# Nanobody substitutions against a BolA/IbaG family protein

The target was a BolA/IbaG family iron-sulfur metabolism protein from Betaproteobacteria.

Target sequence: MTSNDIKQSIIEKLECEFVEILGEDGAHFEGTIVSSLFEGLNRVKQHQLVFNALGDKMKSDIHALSMKTYTPNEWDQLKT

Starting nanobody: QVQLVESGGGLVQVGGSLRLSCVVSGSDAFYNRIGWYRQAPGKRREMVADISYRGTANYAGSVKGRFTISRDNAKKTSYLQMNNVKPEDTGVYYCRLFGPNDYWGQGTQVTVSS

Modelled complex:
């Protein structure tokens, strides 16, 4: 299980501006996910969208995924 | 190292067509959204179109119906098909790969002549 496998699974199922997944030990990952689909959702709902995109098999292979979810506008404010 | 290289720019007559290409190398982030932006002299860079990995495209109102963005994920390439071009389409066209760090190409000049 690689960070790229997680990234690909999310991006193929969820419309995103981008996904960044870090964690090369194959079990503990940190993710940043930016999507306009998060607009109007609380943090719990945003994370649910990401987990739904991962699928059951992928979820069982990941021991920990710490994620930060942003709308595009929120992300633009943080970059500058 | 991520690199974006635009090509296909040049001189085109009003009402004509031109196809731009953007090749992305050295990045697994190619899965992210890709955008095309343009900048005319004395103006700010503006969004023209962007497209998600899944193929969902957005367009600026000024180009909708005339331009088509696409991507070939196997070739790590995005295309901008410009049809029925107008003088206001003149400018430098930049490719952007979305991510925590934005990556931009050096741009390709498009000049619409009457």

Nothing here rests on a binding measurement; every structure and outcome is a computed prediction.

## R54E

R54E, in CDR2, was predicted to destabilize the complex severely relative to the starting design, which remained the incumbent. The arginine had lain against target E12, K13 and E15, with a hydrogen bond to the E12 backbone and a salt bridge to E15. The glutamate variant could not be placed reliably. Reversing the charge beside these acidic residues probably turned attraction into repulsion.

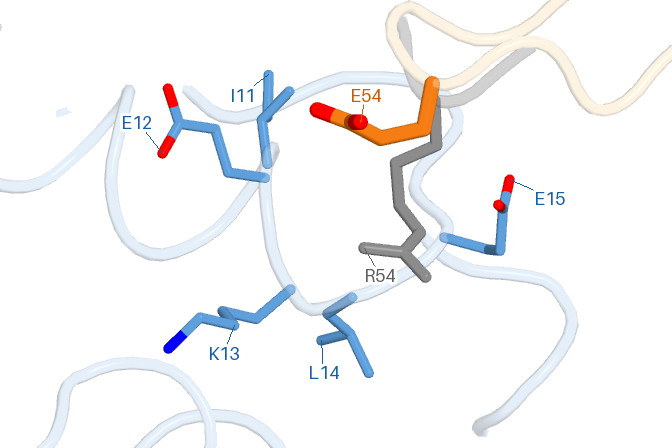
R54E overlaid on the earlier pose near target E12, K13 and E15, with the old side chain gray, the new one orange and target residues blue. Each close-up shows one of several predicted models, with close polar atoms joined by dashes; the text goes by what most predictions agree on, which may be fewer bonds.

## R33K + Y53F

The pair R33K + Y53F scored far below the incumbent and was dropped. In CDR1, R33 had formed salt bridges with target E15 and E17 and paired with the backbone of E17, a strand residue. In CDR2, Y53 had rested on the target helix at I11 and E12. Both substitutions were conservative, yet no dependable binding pose emerged, and their effects could not be separated.

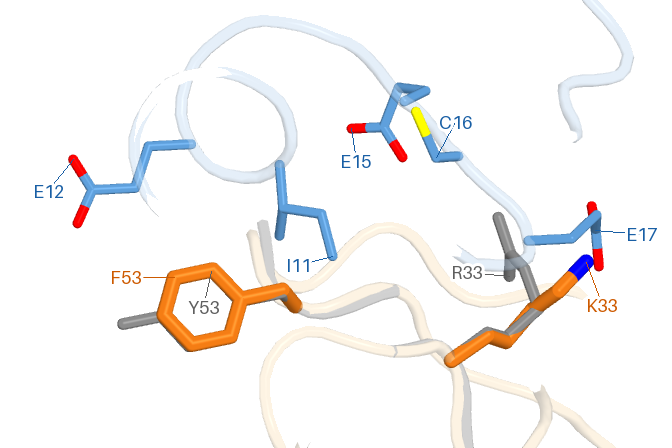
R33K + Y53F overlaid on the earlier pose, with target I11, E12, E15 and E17.

## R33K + R54Q

Combining R33K + R54Q was computed to be highly unfavorable, so the incumbent stood. This step replaced both arginines that had formed salt bridges with target E15, and the variant's position became uncertain. A shorter cation and a neutral amide may have offered the acidic patch too little attraction in this background.

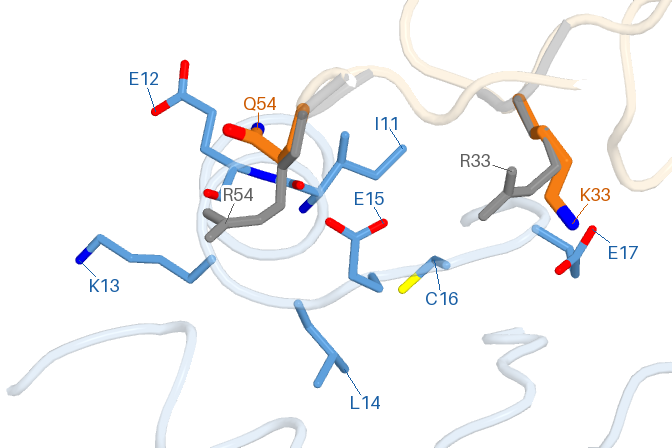
R33K + R54Q superimposed on the earlier pose, along target I11 through E17.

## A29S + Y53F

With A29S + Y53F, the nanobody was predicted to bind much worse, and neither substitution was kept. Binder A29 had only grazed target K7, whereas Y53 had covered I11 and E12. No reliable pose was available to explain the loss. Y53F had now appeared in two unfavorable pairs, though never alone.

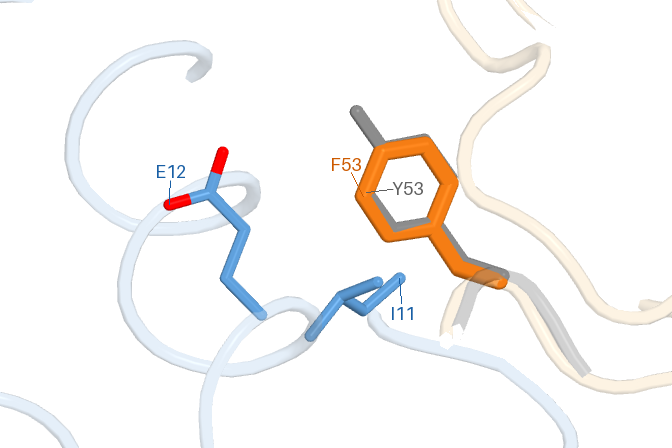
Y53F superimposed on the earlier pose beside target I11 and E12.

## Y53V

The single substitution Y53V scored far below the incumbent and was discarded. The variant had no well-defined placement on the target. Valine is hydrophobic but short and branched, so it probably could not reach across target I11 and E12 as the aromatic ring had.

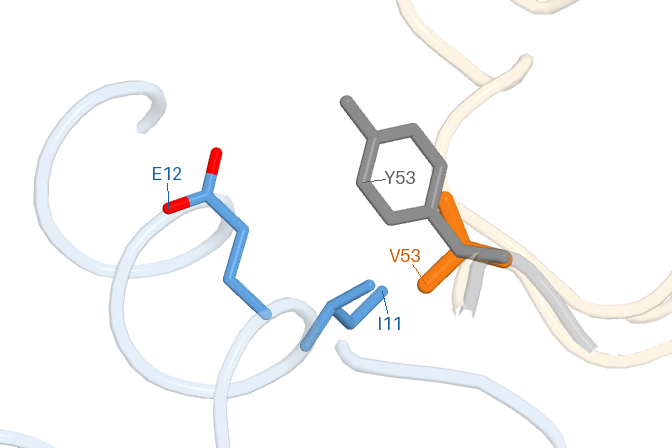
Y53V laid onto the earlier pose, with target I11 and E12.

## Y31T

Y31T, in CDR1, scored about level with the incumbent and was not adopted. Tyrosine had contacted target Q8 and I11, while threonine reached only I11. Binder D28 gained a backbone hydrogen bond to target K7, and binder N32 lost its bond to the V19 backbone. These gains and losses may have roughly cancelled.

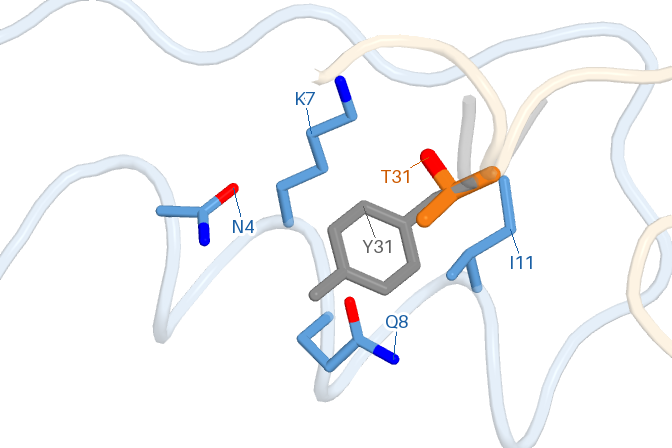
Y31T beside target N4, K7, Q8 and I11.

## R33K + Y53F + P100R

The modelled interface improved greatly with R33K + Y53F + P100R, which became the incumbent. In CDR3, proline had rested on target F18 and E20. Arginine instead formed a salt bridge with E20, lay against E20 and W75, and hydrogen-bonded to target T32. Binder K33 kept the E17 interactions but lacked the bridge to E15, F53 still covered I11 and E12, and Y31 gained a hydrogen bond to target Q8.

Because R33K + Y53F had scored far below the same parent, the reversal could be assigned to P100R. Its long, charged side chain plausibly supplied an anchor on the target's strands.

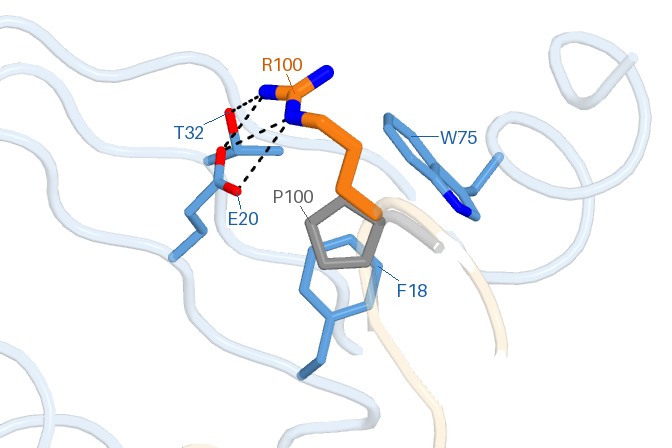
P100R among target F18, E20, T32 and W75.

## D28A + N32D + G99Y

D28A + N32D + G99Y was predicted to destabilize the complex strongly and was rejected. Binder D28 had only brushed target N4 and K7, as G99 had F18 and W75. Binder N32 had been more engaged, touching F18 and hydrogen-bonding to the V19 backbone. The variant gave no trustworthy pose. Aspartate lacks asparagine's side-chain hydrogen bond donor, and tyrosine may have crowded CDR3, but neither effect was isolated.

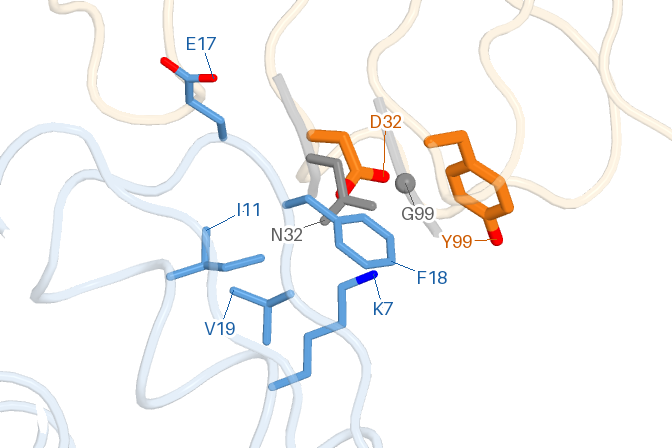
N32D + G99Y with target K7, I11, E17, F18 and V19.

## Y31M

Y31M was computed to be favorable and was carried forward. Methionine gave up the tyrosine's hydrogen bond to target Q8 but preserved the packing against K7, Q8 and I11. Next door, binder N32 gained a hydrogen bond to K7. A flexible, unbranched side chain may have fitted the helix surface while leaving room for that bond.

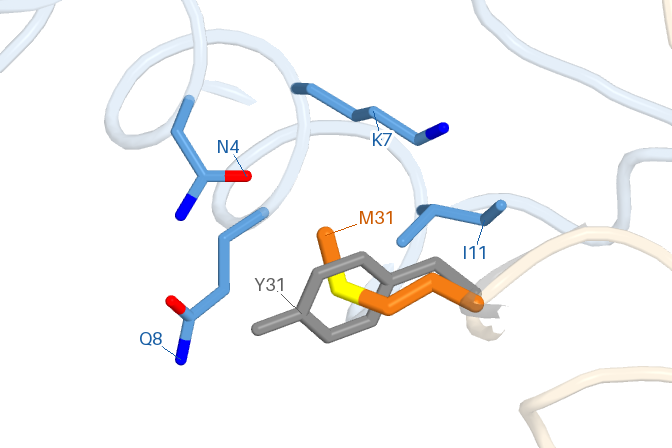
Y31M against target N4, K7, Q8 and I11.

## A29S + M31I

Under A29S + M31I the modelled interface deteriorated sharply, leaving the incumbent in place. Serine, like alanine, scarcely reached target K7. Isoleucine held on to K7 and I11 but lost Q8. The bond from binder N32 to K7 also disappeared, as did the contact of R54 with target L14. The local losses suggested a poorer fit at position 31, although A29S could have contributed.

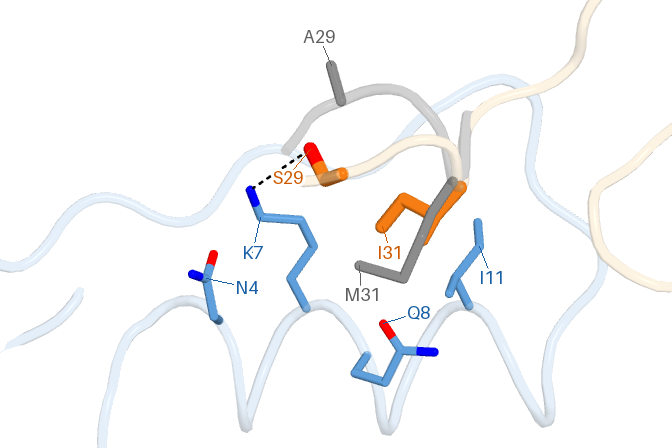
A29S + M31I near target N4, K7, Q8 and I11.

## G99L

The G99L variant was predicted to bind far worse and was set aside. Glycine had been at the fringe of target F18 and W75, and leucine made only glancing contact with these and K79. Meanwhile, binder R100 stopped packing against E20, and R54 against L14. The added bulk, or the loss of glycine's backbone freedom, probably disturbed the neighboring arginine.

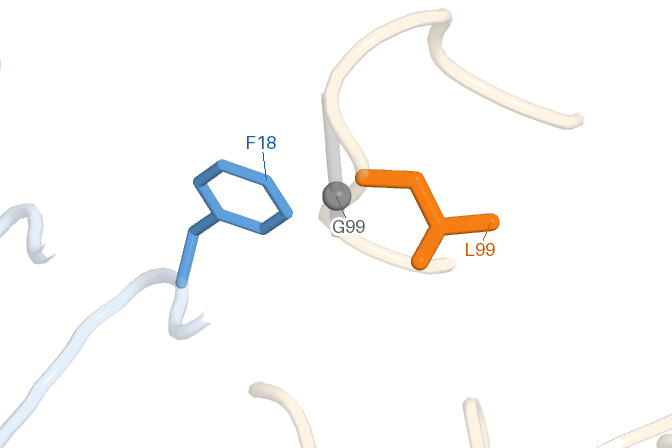
G99L beside target F18.

## N32Y + S52R + R100H

N32Y + S52R + R100H scored far below the incumbent, which was retained. Binder N32 had hydrogen-bonded to target K7 and the V19 backbone, S52 had bonded to E15, and R100 had engaged E20, T32 and W75. No convincing pose remained. Large residues at the two compact polar sites may have clashed, and the shorter, mostly neutral histidine was unlikely to reproduce the salt bridge to E20.

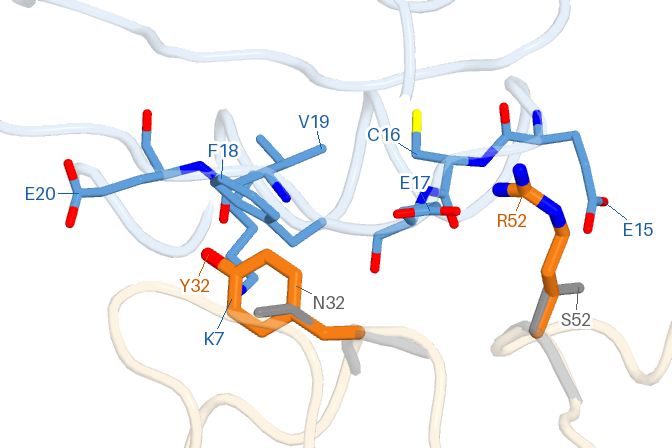
N32Y + S52R overlaid on the earlier pose, with target K7 and E15 through E20.

## F53Y + R54N + R100K

The step F53Y + R54N + R100K was computed to be unfavorable and was not kept. Tyrosine covered target I11 and E12 as phenylalanine had. Lysine preserved the E20 salt bridge and touched F18 and W75, but lost the hydrogen bond to target T32.

Asparagine hardly reached the stretch from E12 to E15 that R54 had held. Binder S52 and T56 also lost their hydrogen bonds to E15, though T56 now rested against it, and K33 lost its salt bridge to E17. Loosening around this acidic loop was a plausible cause, but no single substitution could be blamed.

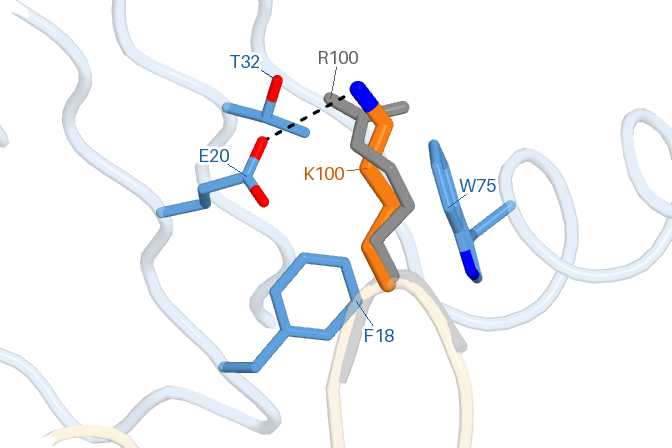
R100K with target F18, E20, T32 and W75.

## N32S + R100Q

A large destabilization was predicted for N32S + R100Q, and the incumbent stayed. The variant could not be positioned with confidence. Serine may have been too short to link target K7 and the V19 backbone as asparagine had, and neutral glutamine could not replace the arginine's salt bridge to E20.

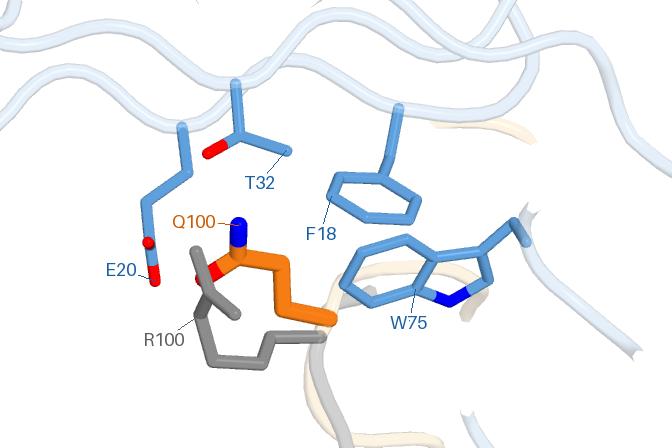
R100Q laid onto the earlier pose among target F18, E20, T32 and W75.

## S52A + F98R + R100Y

S52A + F98R + R100Y was computed to be very unfavorable and was discarded. It removed the hydroxyl that had bonded to target E15, the CDR3 ring that had lain on E17, and the charge that had paired with E20. With the new pose unresolved, any or all of these losses could have been responsible.

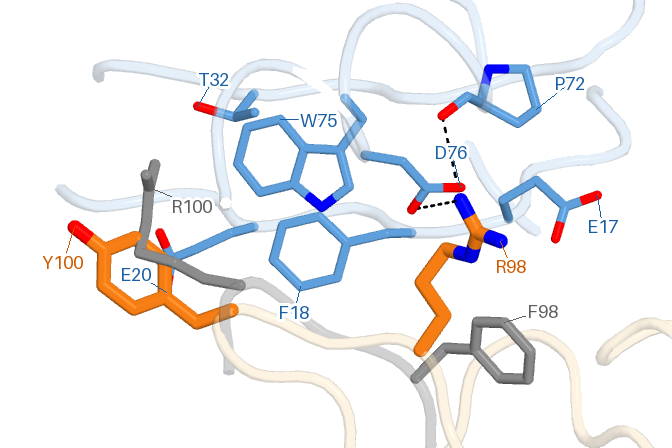
F98R + R100Y near target E17, F18, E20, T32 and W75.

## D28S + S52N + F98Y

The modelled interface deteriorated markedly with D28S + S52N + F98Y, so the incumbent was unchanged. Binder position 28 lost its faint contact with target N4 and K7, while N52 kept a hydrogen bond to E15. Y98 only skimmed E17 and F18, where phenylalanine had sat against E17. In CDR2, F53 lost its packing on E12 and R54 on L14. Slightly larger side chains at 52 or 98 may have shifted the fit.

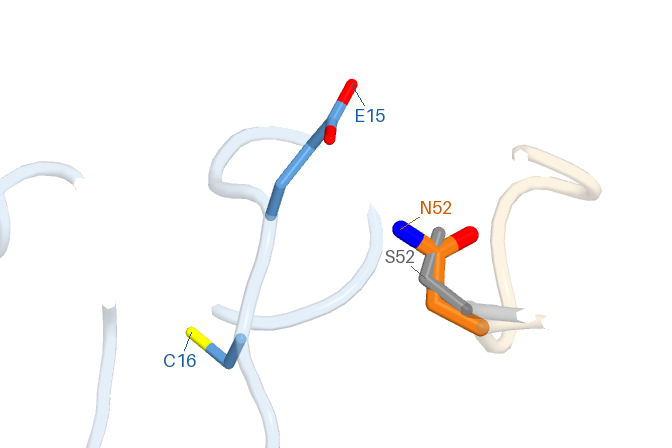
S52N beside target E15 and C16.

## K33L + S52G

With K33L + S52G, predicted binding was much worse, and the pair was dropped. Binder K33 had held target E17 through both backbone and side chain, and S52 had hydrogen-bonded to E15. The variant had no credible pose. Leucine and glycine offer no polar side-chain groups, so those glutamates probably lost useful partners.

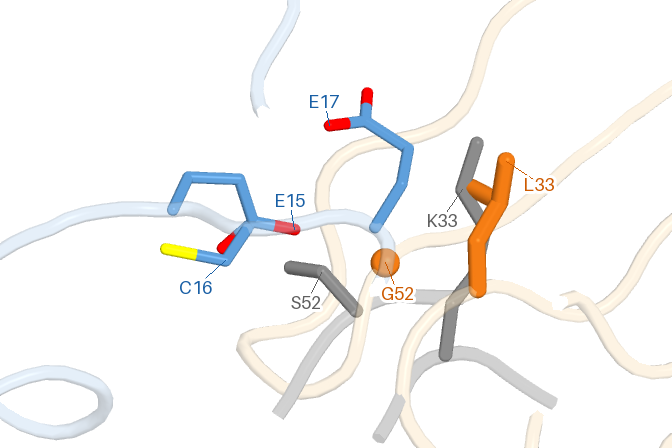
K33L + S52G with target E15, C16 and E17.

## I34M + R54Q

I34M + R54Q was predicted to stabilize the complex and became the incumbent. Binder position 34 made no lasting target contact before or after. Glutamine at 54 gave up the salt bridge to target E15 and the packing along E12 to L14, but still touched E15 and hydrogen-bonded to the backbone of I11 as well as E12. Binder D28 gained a backbone hydrogen bond to K7.

The amide may have suited the exposed backbone at the end of the helix, although an indirect contribution from M34 could not be excluded. R54Q had scored poorly alongside R33K earlier, so its value probably depended on the background, perhaps on the R100 anchor.

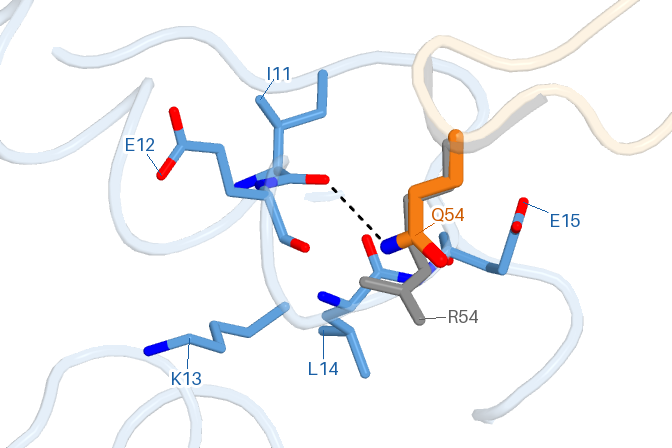
R54Q along target I11 through E15.

## M31I

On its own, M31I scored below the incumbent, and methionine was retained. As in the earlier pairing with A29S, isoleucine kept target K7 and I11 but lost Q8, and binder N32 lost its hydrogen bond to K7. The repeated pattern suggested that a side chain branching close to the backbone followed this helix less well than methionine.

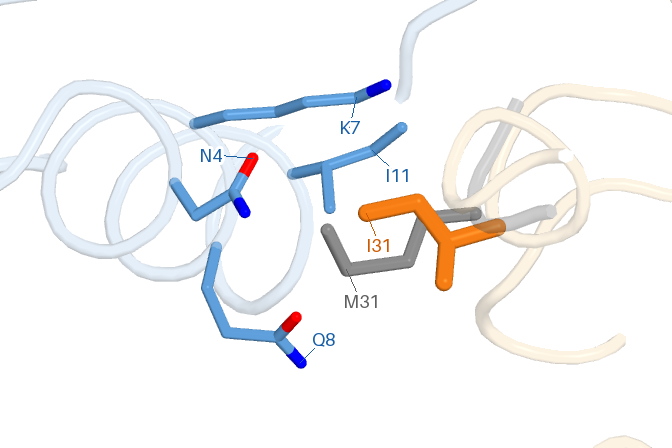
M31I against target N4, K7, Q8 and I11.

## Y31M + R33K + I34M + Y53F + R54Q + P100R

The best design overall carried these six substitutions. It scored far above the starting nanobody, and its interface was predicted with confidence.

Final nanobody: QVQLVESGGGLVQVGGSLRLSCVVSGSDAFMNKMGWYRQAPGKRREMVADISFQGTANYAGSVKGRFTISRDNAKKTSYLQMNNVKPEDTGVYYCRLFGRNDYWGQGTQVTVSS

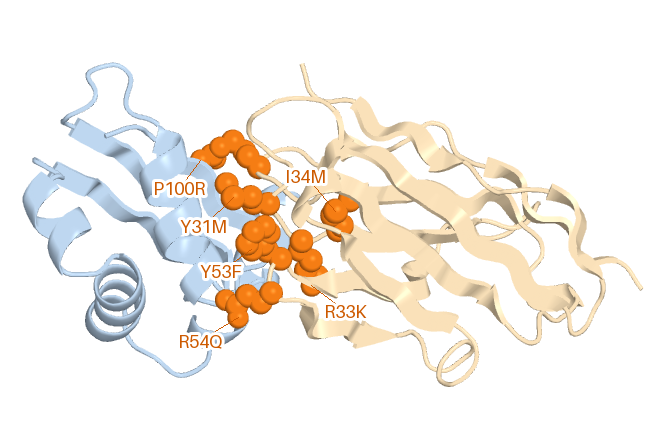
The whole final complex, with the target pale blue, the binder pale orange and the side chains that differ from the start as orange spheres.

## What the predictions favored

The clearest preference was for arginine at binder position 100, where it combined a salt bridge to target E20, a hydrogen bond to T32 and packing on W75. Lysine reproduced part of this, and variants with histidine, glutamine or tyrosine lost a defined pose, though all carried other substitutions too.

Around target E15 and E17, the predictions favored polar partners: small hydroxyl residues at binder 52 and 56, and a cation at 33 whose backbone also paired with the strand. Binder F98 lay against E17, and N32 linked target K7 to the V19 backbone. Binder D102 formed a salt bridge with target K79, but like T56 it was never varied.

Along the target helix, the preferred binder residues were a flexible methionine at 31 and an aromatic ring at 53. Position 54 appeared to need a hydrogen bond donor long enough to reach the helix backbone, either arginine or, with R100 and M34 present, glutamine.

The predictions argued against glutamate at 54, valine at 53, isoleucine at 31 and bulk in place of G99. They also cautioned against dismissing a substitution after a poor combination, since R33K, Y53F and R54Q all appeared in unfavorable steps before entering the best design.